Designing a minibinder for a DUF2771 family protein

The target is a DUF2771 family protein from Nakamurella antarctica, and the sequence used here may be one domain of it. The site is a surface of beta strands and the loops beside them, with a mix of nonpolar side chains, polar groups and exposed backbone.

Target sequence: MMLRIRRTLAAVFLAAASVGLTACTPSIPSVTWYANGKAVDVGPALYCNINATLEPDCPVFNGPVAKLALRPGDGVQVNIPSGLYDAPWTLVVTYGDESERTSITRTEKTYSYVVKPPRGKSITQIDLQVLVPIAGTDGGVEYTPAQLWVLEVTPA

Starting binder, 68 residues: NVYLDEDPTAVAIAFLRWLISQIDPEENPEIKAALERLYERFDPDPDRYTPESVLEATREAIREAAAQ

Co-folded model of the target and the binder:
């Protein structure tokens, strides 16, 4: 009885997965980066799913990186896709020669965010990170980026 | 070690909220409902908790609902 039920459920799951392989399958979200009258919509550099066991499954490990040309002092608008509206995310902003970084964490629902560089600084990279808690080997909790979207600034 | 400029417990509670939003109510209604009930307990009194307690409660709620 129980073995037949488990085999039947496995077959149903496989058939459902087959039906869901098209554009109707939930897709990996892209992020829109807007600056200087231009927009690019690019997928994640890293994308790990968190399943019901809270273990990561990472279908994207070396994904694309968005690129925009900025003038000195230009800001960037990040449009958050709807799948991330409820996510705790951090923007890590790199300025200048890649040695100066700041971070901005949001735990409240956010639809977009505008990064404005301080006077005299130029944005060279922005990383949008979705951070997930994982069990550390020592029994504590560590936060790691499970999802990552990257904007690199190209020379103007 | 990732740097956080926010309370790690607040981040863990927001992660639970996000996890709930990712669960398809047609595929896993019982797990989603269990996590929604769990989330309501943390939100009014977050200072009583740690990231560890939030993650463990999340795992237990998933485990119990999946056994139903």
């Amino acid at each position: 009885m129980m073995l037949r039920i488990r085999r039947t459920l496995a077959a149903v799951f496989l058939a459902a997965a087959s039906v869901g392989l098209t554009a109707c399958t939930p897709s990996i979200p892209s992020v829109t980066w807007y600056a200087n009258g231009k927009a690019v919509d690019v997928g994640p550099a890293l994308y790990c799913n968190i399943n019901a066991t809270l273990e990561p499954d990472c279908p994207v490990f070396n994904g694309p990186v968005a690129k925009l040309a900025l003038r000195p002092g230009d800001g960037v608008q990040v449009n958050i896709p709807s799948g991330l509206y409820d996510a705790p995310w951090t923007l890590v902003v790199t300025y200048g020669d890649e040695s100066e970084r700041t971070s901005i964490t949001r735990t409240e629902k956010t639809y977009s965010y505008v990064v404005k560089p301080p006077r005299g600084k130029s944005i060279t990279q922005i990383d949008l990170q979705v951070l997930v808690p994982i069990a550390g080997t020592d029994g504590g909790v560590e936060y790691t980026p499970a999802q990552l979207w990257v904007l690199e600034v190209t020379p103007a | 070690n990732v740097y956080l400029d926010e309370d790690p417990t607040a981040v863990a509670i927001a992660f639970l909220r996000w996890l709930i939003s990712q669960i398809d109510p047609e595929e896993n209604p019982e797990i989603k409902a269990a996590l929604e009930r769990l989330y309501e307990r943390f939100d009014p009194d977050p200072d009583r908790y740690t990231p560890e307690s939030v993650l463990e409660a999340t795992r237990e709620a998933i485990r119990e609902a999946a056994a139903q």

The binder meets this site with its N-terminal loop and its first and third helices. All structures and binding outcomes here are computational estimates, and none has been measured. Each candidate carries mutations in the binder and is compared with the baseline, the best design so far.

1. If I introduce alanine in place of Asp5, does predicted binding go down? Result: Yes, it drops. In the N-terminal loop, Asp5 rests against the target's Ile104 and Thr105 and hydrogen bonds to the latter. Alanine has no polar side chain and keeps no steady contact. The binder's neighboring Glu6 also loses its hold, suggesting that Asp5 helps position the loop.

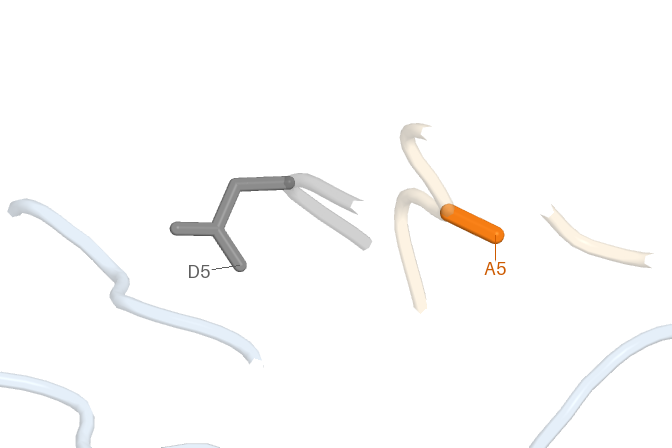
Alanine in place of Asp5, with the old binder laid onto the new pose, the old side chain gray and the new one orange; target residues, blue in these close-ups, are too distant to appear here. Only one of the repeated predictions is pictured each time, with dashes for its possible hydrogen bonds; some don't hold up in repeat predictions, and the text doesn't count them.

2. With tryptophan in place of Glu6, leucine in place of Phe15 and tyrosine in place of Thr58, is the binder predicted to hold on more firmly? Result: No, less firmly. Trp6 stays against the target's Thr105 but loses the hydrogen bond to Thr107. In the first helix, Leu15 keeps the target's Val132 and Pro133 and adds Pro88, while Tyr58 in the third only grazes Asn51. The binder's Arg17 also loses its salt bridge to the target's Asp86. No single mutation can be blamed.

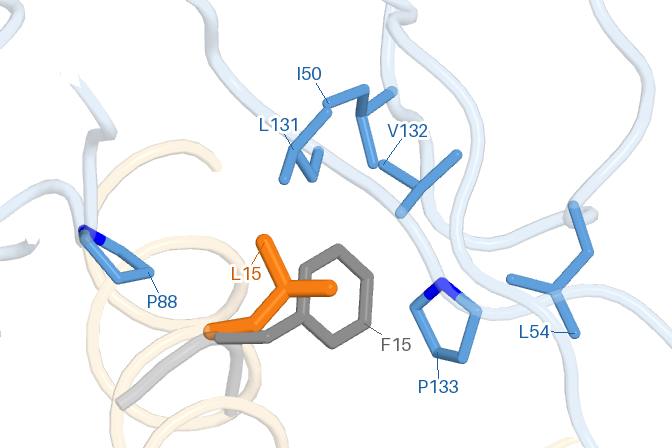
Leucine in place of Phe15, with target residues including Pro88, Val132 and Pro133.

3. For predicted binding, is the variant with asparagine in place of Arg17 and lysine in place of Thr58 an upgrade or a downgrade? Result: A large downgrade, with no reliable placement of the binder. From the first helix, Arg17 pairs with the target's Asp86 and hydrogen bonds to the backbone of Asp86 and Thr107. Asparagine is shorter and uncharged. Since Thr58 has no steady contact to lose, the arginine is the likelier cause, though it is not tested alone.

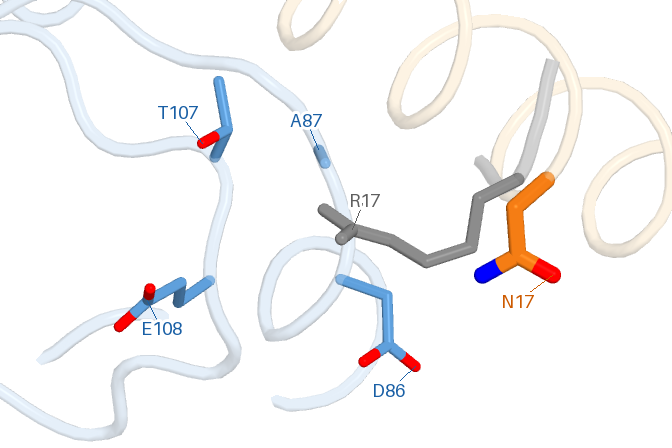
Asparagine in place of Arg17, with the target's Asp86, Ala87, Thr107 and Glu108.

4. Which direction does predicted binding move with serine in place of Val2, valine in place of Ala14 and lysine in place of Trp18? Result: Sharply downward. Ser2 gives up valine's packing against the target's Leu131, Tyr143 and Pro145, while Val14 keeps alanine's partners, Pro88 and Thr107. In the first helix, Lys18 retains Gly83 and Pro88 on the target but loses Asp86, Ala87, Val130 and Gln147. Lost nonpolar packing is a plausible cause, and the binder's Arg17 loses its salt bridge too.

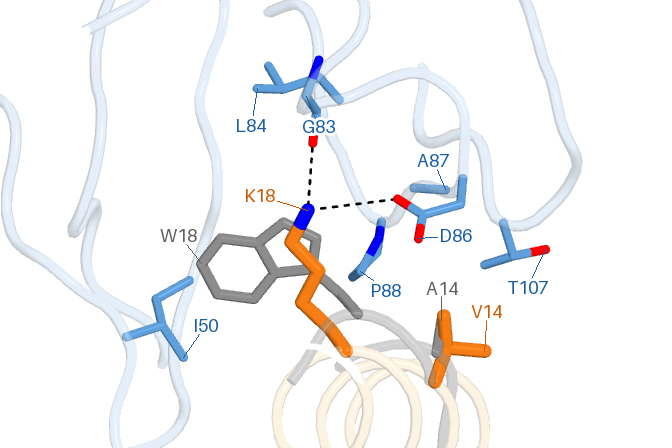
Lysine in place of Trp18 and valine in place of Ala14, with target residues including Gly83, Asp86, Pro88 and Thr107.

5. Weaker or stronger in the prediction: the binder with leucine in place of Ala10, alanine in place of Pro51 and glutamine in place of Glu52? Result: Stronger, and all three mutations enter the baseline. Leu10, like alanine, only brushes the target's Thr107. In the third helix, Ala51 keeps proline's contact with the target's Val141, and the neutral Gln52 trades contacts with Gly140 and Val141 for a hydrogen bond to the backbone of Gly139. These modest shifts do not clearly explain the gain.

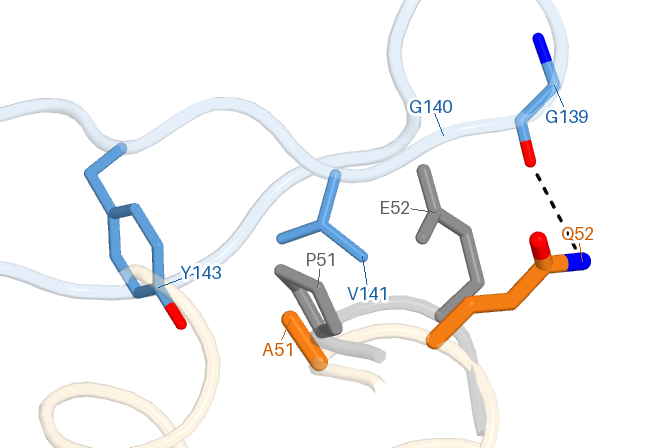
Glutamine in place of Glu52 and alanine in place of Pro51, with the target's Gly139, Gly140, Val141 and Tyr143.

6. If I introduce isoleucine in place of Leu10 and methionine in place of Ala51, does predicted binding go down? Result: Yes, steeply. Yet both add packing, Ile10 against the target's Thr107 and Met51 against Tyr143. The binder's Val11 loses Thr107, and its Gln52 loses the bond to Gly139. Methionine's bulk may displace the third helix, or the beta-branched isoleucine may suit the first helix poorly.

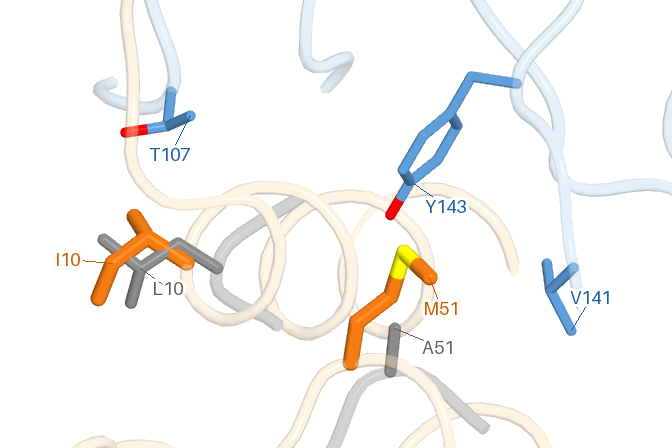
Methionine in place of Ala51 and isoleucine in place of Leu10, with the target's Thr107, Val141 and Tyr143.

7. With glutamate in place of Asp5, arginine in place of Ala12 and asparagine in place of Phe15, is the binder predicted to hold on more firmly? Result: No, far less firmly, and its position becomes uncertain. In the baseline, Phe15 lies against a nonpolar patch formed by the target's Ile50, Leu54, Val132 and Pro133, a poor setting for a small polar amide. Arg12 also brings bulk and charge beside the target's Tyr143, and Glu5 lengthens a side chain that bonds to Thr105. Any of these could contribute.

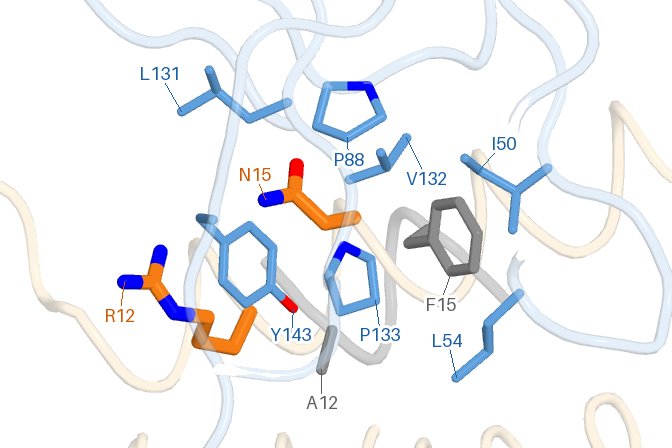
Asparagine in place of Phe15 and arginine in place of Ala12, with target residues including Ile50, Leu54, Val132, Pro133 and Tyr143.

8. For predicted binding, is the variant with arginine in place of Glu27 an upgrade or a downgrade? Result: Neither; a sideways move, and the baseline stays. This loop position makes no steady target contact with either side chain, which probably explains why reversing its charge matters so little.

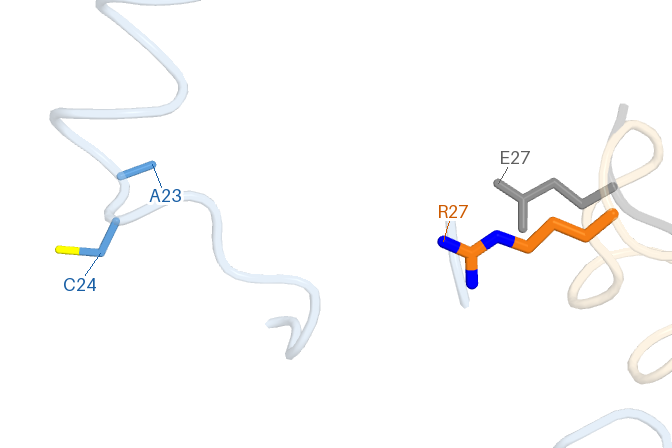
Arginine in place of Glu27, with the target's Ala23 and Cys24.

9. Which direction does predicted binding move with arginine in place of Pro8? Result: Far downward. Arg8 keeps the backbone hydrogen bond to the target's Tyr143 and even adds packing there, so the contacts do not account for the fall. Proline's rigid ring may help shape the start of the first helix in a way that flexible arginine cannot.

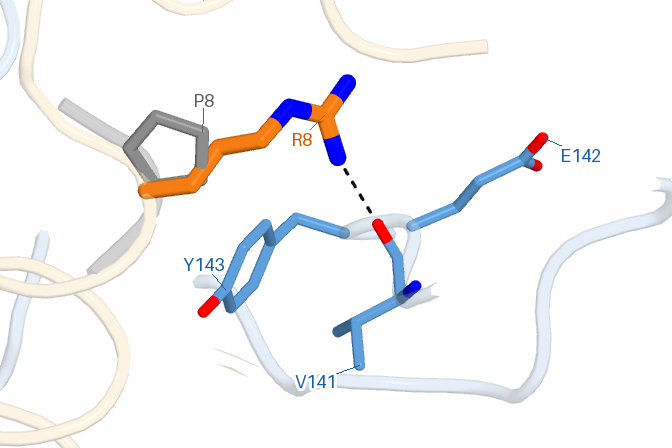
Arginine in place of Pro8, with the target's Val141, Glu142 and Tyr143.

10. Weaker or stronger in the prediction: the binder with alanine in place of both Leu10 and Val11? Result: Much weaker, with no dependable binding pose. Val11 sits among the target's Pro88, Thr107 and Tyr143, a space that a lone methyl group would fill poorly. Leu10 makes only glancing contact, and the starting design has alanine there, so position 11 is the stronger suspect.

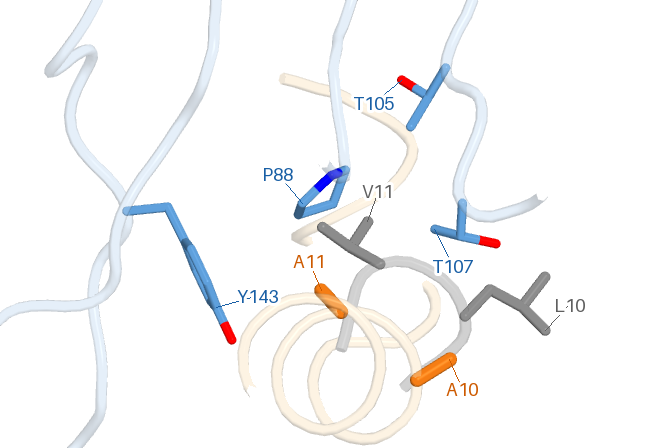
Alanine in place of Val11 and Leu10, with the target's Pro88, Thr105, Thr107 and Tyr143.

11. If I introduce asparagine in place of Asp5 and aspartate in place of Glu6, does predicted binding go down? Result: Yes, it drops. Asn5 hydrogen bonds to the target's Ser103 as well as Thr105, though it no longer rests on Ile104, and Asp6 still touches Thr105. The contacts offer no clear cause, and they show that extra hydrogen bonds need not improve a design.

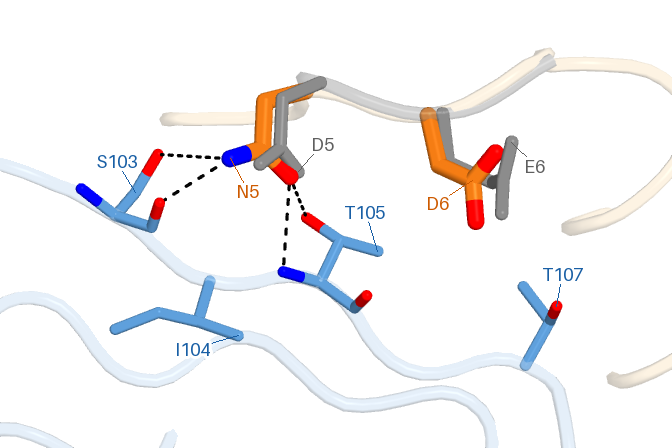
Asparagine in place of Asp5 and aspartate in place of Glu6, with the target's Ser103, Ile104, Thr105 and Thr107.

12. With glutamine in place of Asn1 and tyrosine in place of Val11, is the binder predicted to hold on more firmly? Result: Yes, more firmly, and both join the baseline. Tyr11 keeps valine's partners, extends to the target's Thr105 and Leu131, and hydrogen bonds to the backbone of Pro88 and Leu131. A ring that fills space and delivers a hydroxyl to exposed backbone seems well suited here. Gln1 also gains a bond, from its backbone to the target's Gln129, so the credit cannot go to tyrosine alone.

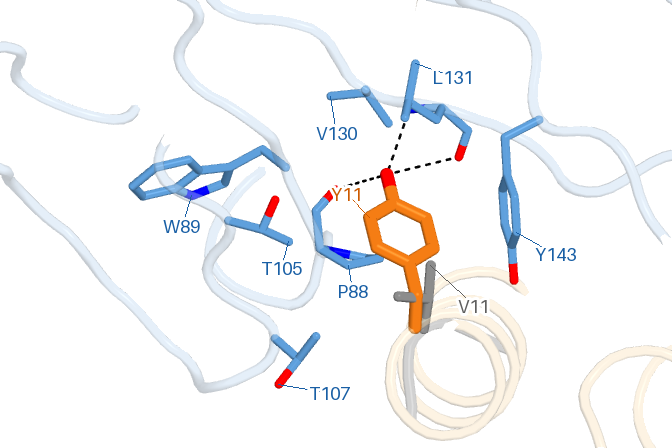
Tyrosine in place of Val11, with target residues including Pro88, Thr105, Thr107, Leu131 and Tyr143.

13. For predicted binding, is the variant with tryptophan in place of Tyr3 and tyrosine in place of Ala14 an upgrade or a downgrade? Result: A downgrade. Trp3 still meets the target's Val92 and Arg101 but loses its backbone bond to Thr90. Tyr14 reaches only the target residues that alanine does, Pro88 and Thr107, while the binder's Tyr11 loses Thr107. The added ring may crowd this neighbor a helical turn away.

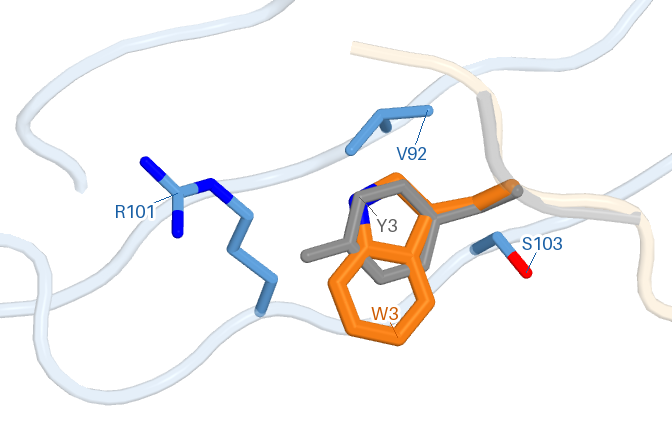
Tryptophan in place of Tyr3, with the target's Val92, Arg101 and Ser103.

14. Which direction does predicted binding move with phenylalanine in place of Trp18? Result: Upward, and Phe18 is carried forward. It keeps the target's Ile50, Asp86, Ala87, Val130 and Gln147, and exchanges Pro88 for Leu84. The binder's Leu19 and Gln22 now reach the target's Ile50, and its Arg17 reaches Lys109. This mutation alone brings the gain, perhaps because the smaller ring lets the helix settle more snugly.

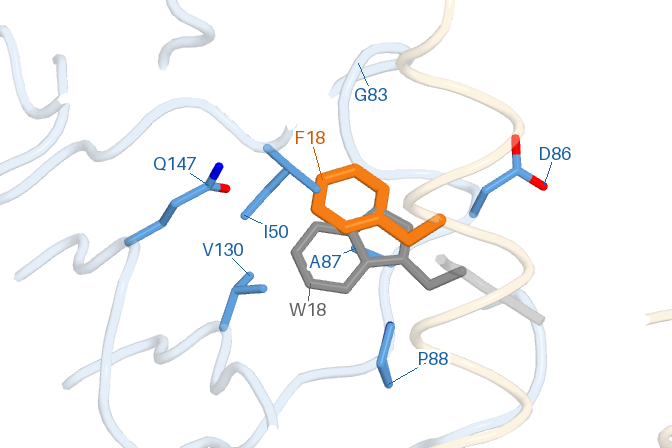
Phenylalanine in place of Trp18, with target residues including Ile50, Asp86, Ala87, Val130 and Gln147.

15. Weaker or stronger in the prediction: the binder with methionine in place of Leu4, arginine in place of Leu10 and leucine in place of Phe18? Result: Weaker. Leu18 picks up the target's Pro88 but loses Leu84, Val130 and Gln147, suggesting that it lacks the ring's reach. Met4 keeps the target's Tyr143 but loses Leu131, and Arg10 still only skims Thr107. Either loss of packing could matter.

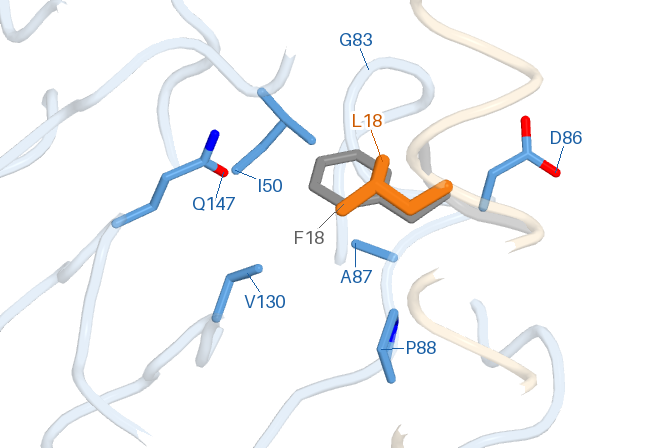
Leucine in place of Phe18, with target residues including Ile50, Pro88, Val130 and Gln147.

16. If I introduce phenylalanine in place of Tyr3 and valine in place of Ala12, does predicted binding go down? Result: No, it holds steady, and neither is kept. Phe3 loosens its contact with the target's Ser103, and Val12 gains packing against Pro133, while the binder's Pro8 loses Tyr143. The gains and losses may roughly cancel.

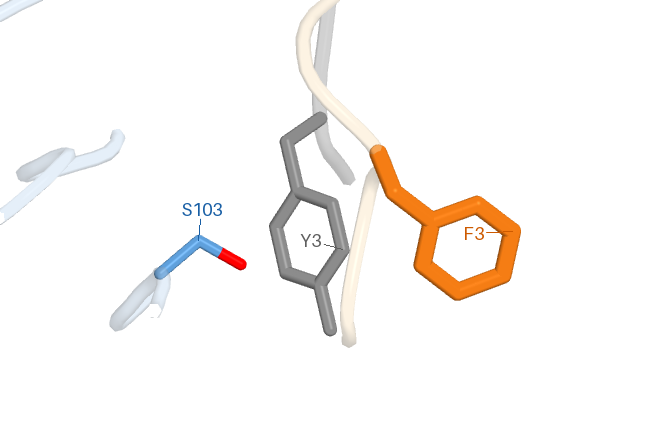
Phenylalanine in place of Tyr3, with the target's Ser103.

17. With tyrosine in place of Phe18, is the binder predicted to hold on more firmly? Result: No, about as firmly as before, so Phe18 stays. Tyrosine keeps all of phenylalanine's partners and adds a hydrogen bond to the target's Gln147. That bond may only repay the cost of taking the hydroxyl away from water.

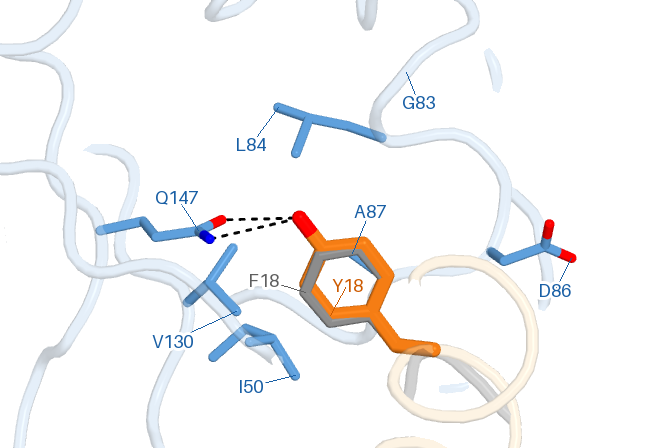
Tyrosine in place of Phe18, with target residues including Ile50, Leu84, Val130 and Gln147.

18. For predicted binding, is the variant with phenylalanine in place of Tyr3 and lysine in place of Glu6 an upgrade or a downgrade? Result: Neither, and the baseline stands. These loop positions lose their contacts with the target's Ser103 and Thr105, respectively, and the binder's Asp5 loses its backbone bond to Thr105. Those contacts appear to contribute little in this design.

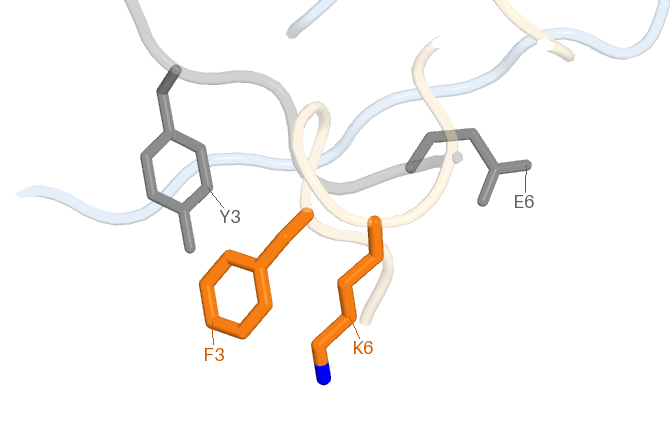
Phenylalanine in place of Tyr3 and lysine in place of Glu6, with the old binder laid onto the new pose and no target residue near enough to draw.

The best design overall is candidate 14, which carries Gln1, Leu10, Tyr11, Phe18, Ala51 and Gln52. It is predicted to bind far better than the starting design, and its modelled interface is confident.

Final binder: QVYLDEDPTLYAIAFLRFLISQIDPEENPEIKAALERLYERFDPDPDRYTAQSVLEATREAIREAAAQ

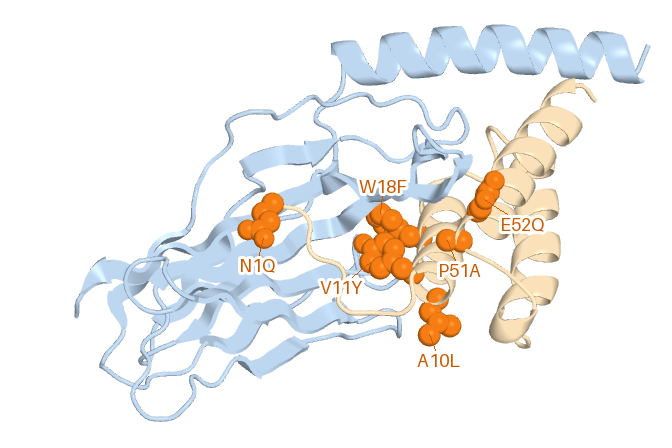
The whole final complex, with the target pale blue, the binder pale orange and the side chains that differ from the start shown as orange spheres.

What does this target want from a binder? The predictions favor an interface carried by one face of the first helix. That means tyrosine at binder position 11, bonding to the backbone of the target's Pro88 and Leu131; a large nonpolar side chain at 15, against Val132 and Pro133; and arginine at 17, beside Asp86. These preferences are inferred from combined mutations. The cleanest evidence is at position 18, where phenylalanine outperforms tryptophan and tyrosine does about as well as phenylalanine.

Around that face, the predictions favor proline at binder position 8, aspartate at 5, and nonpolar residues at 2 and 4 against the target's Tyr143. In the third helix, the favored design has a small side chain at 51 and glutamine at 52, by the target's loop from Gly139 to Val141. The predictions argue against shrinking position 11, putting polar or charged groups at 15, placing lysine or leucine at 18, or adding bulk at 14 or 51, though each of these appears only alongside other mutations. They also caution against chasing contacts for their own sake, since several candidates add packing or hydrogen bonds and fare no better.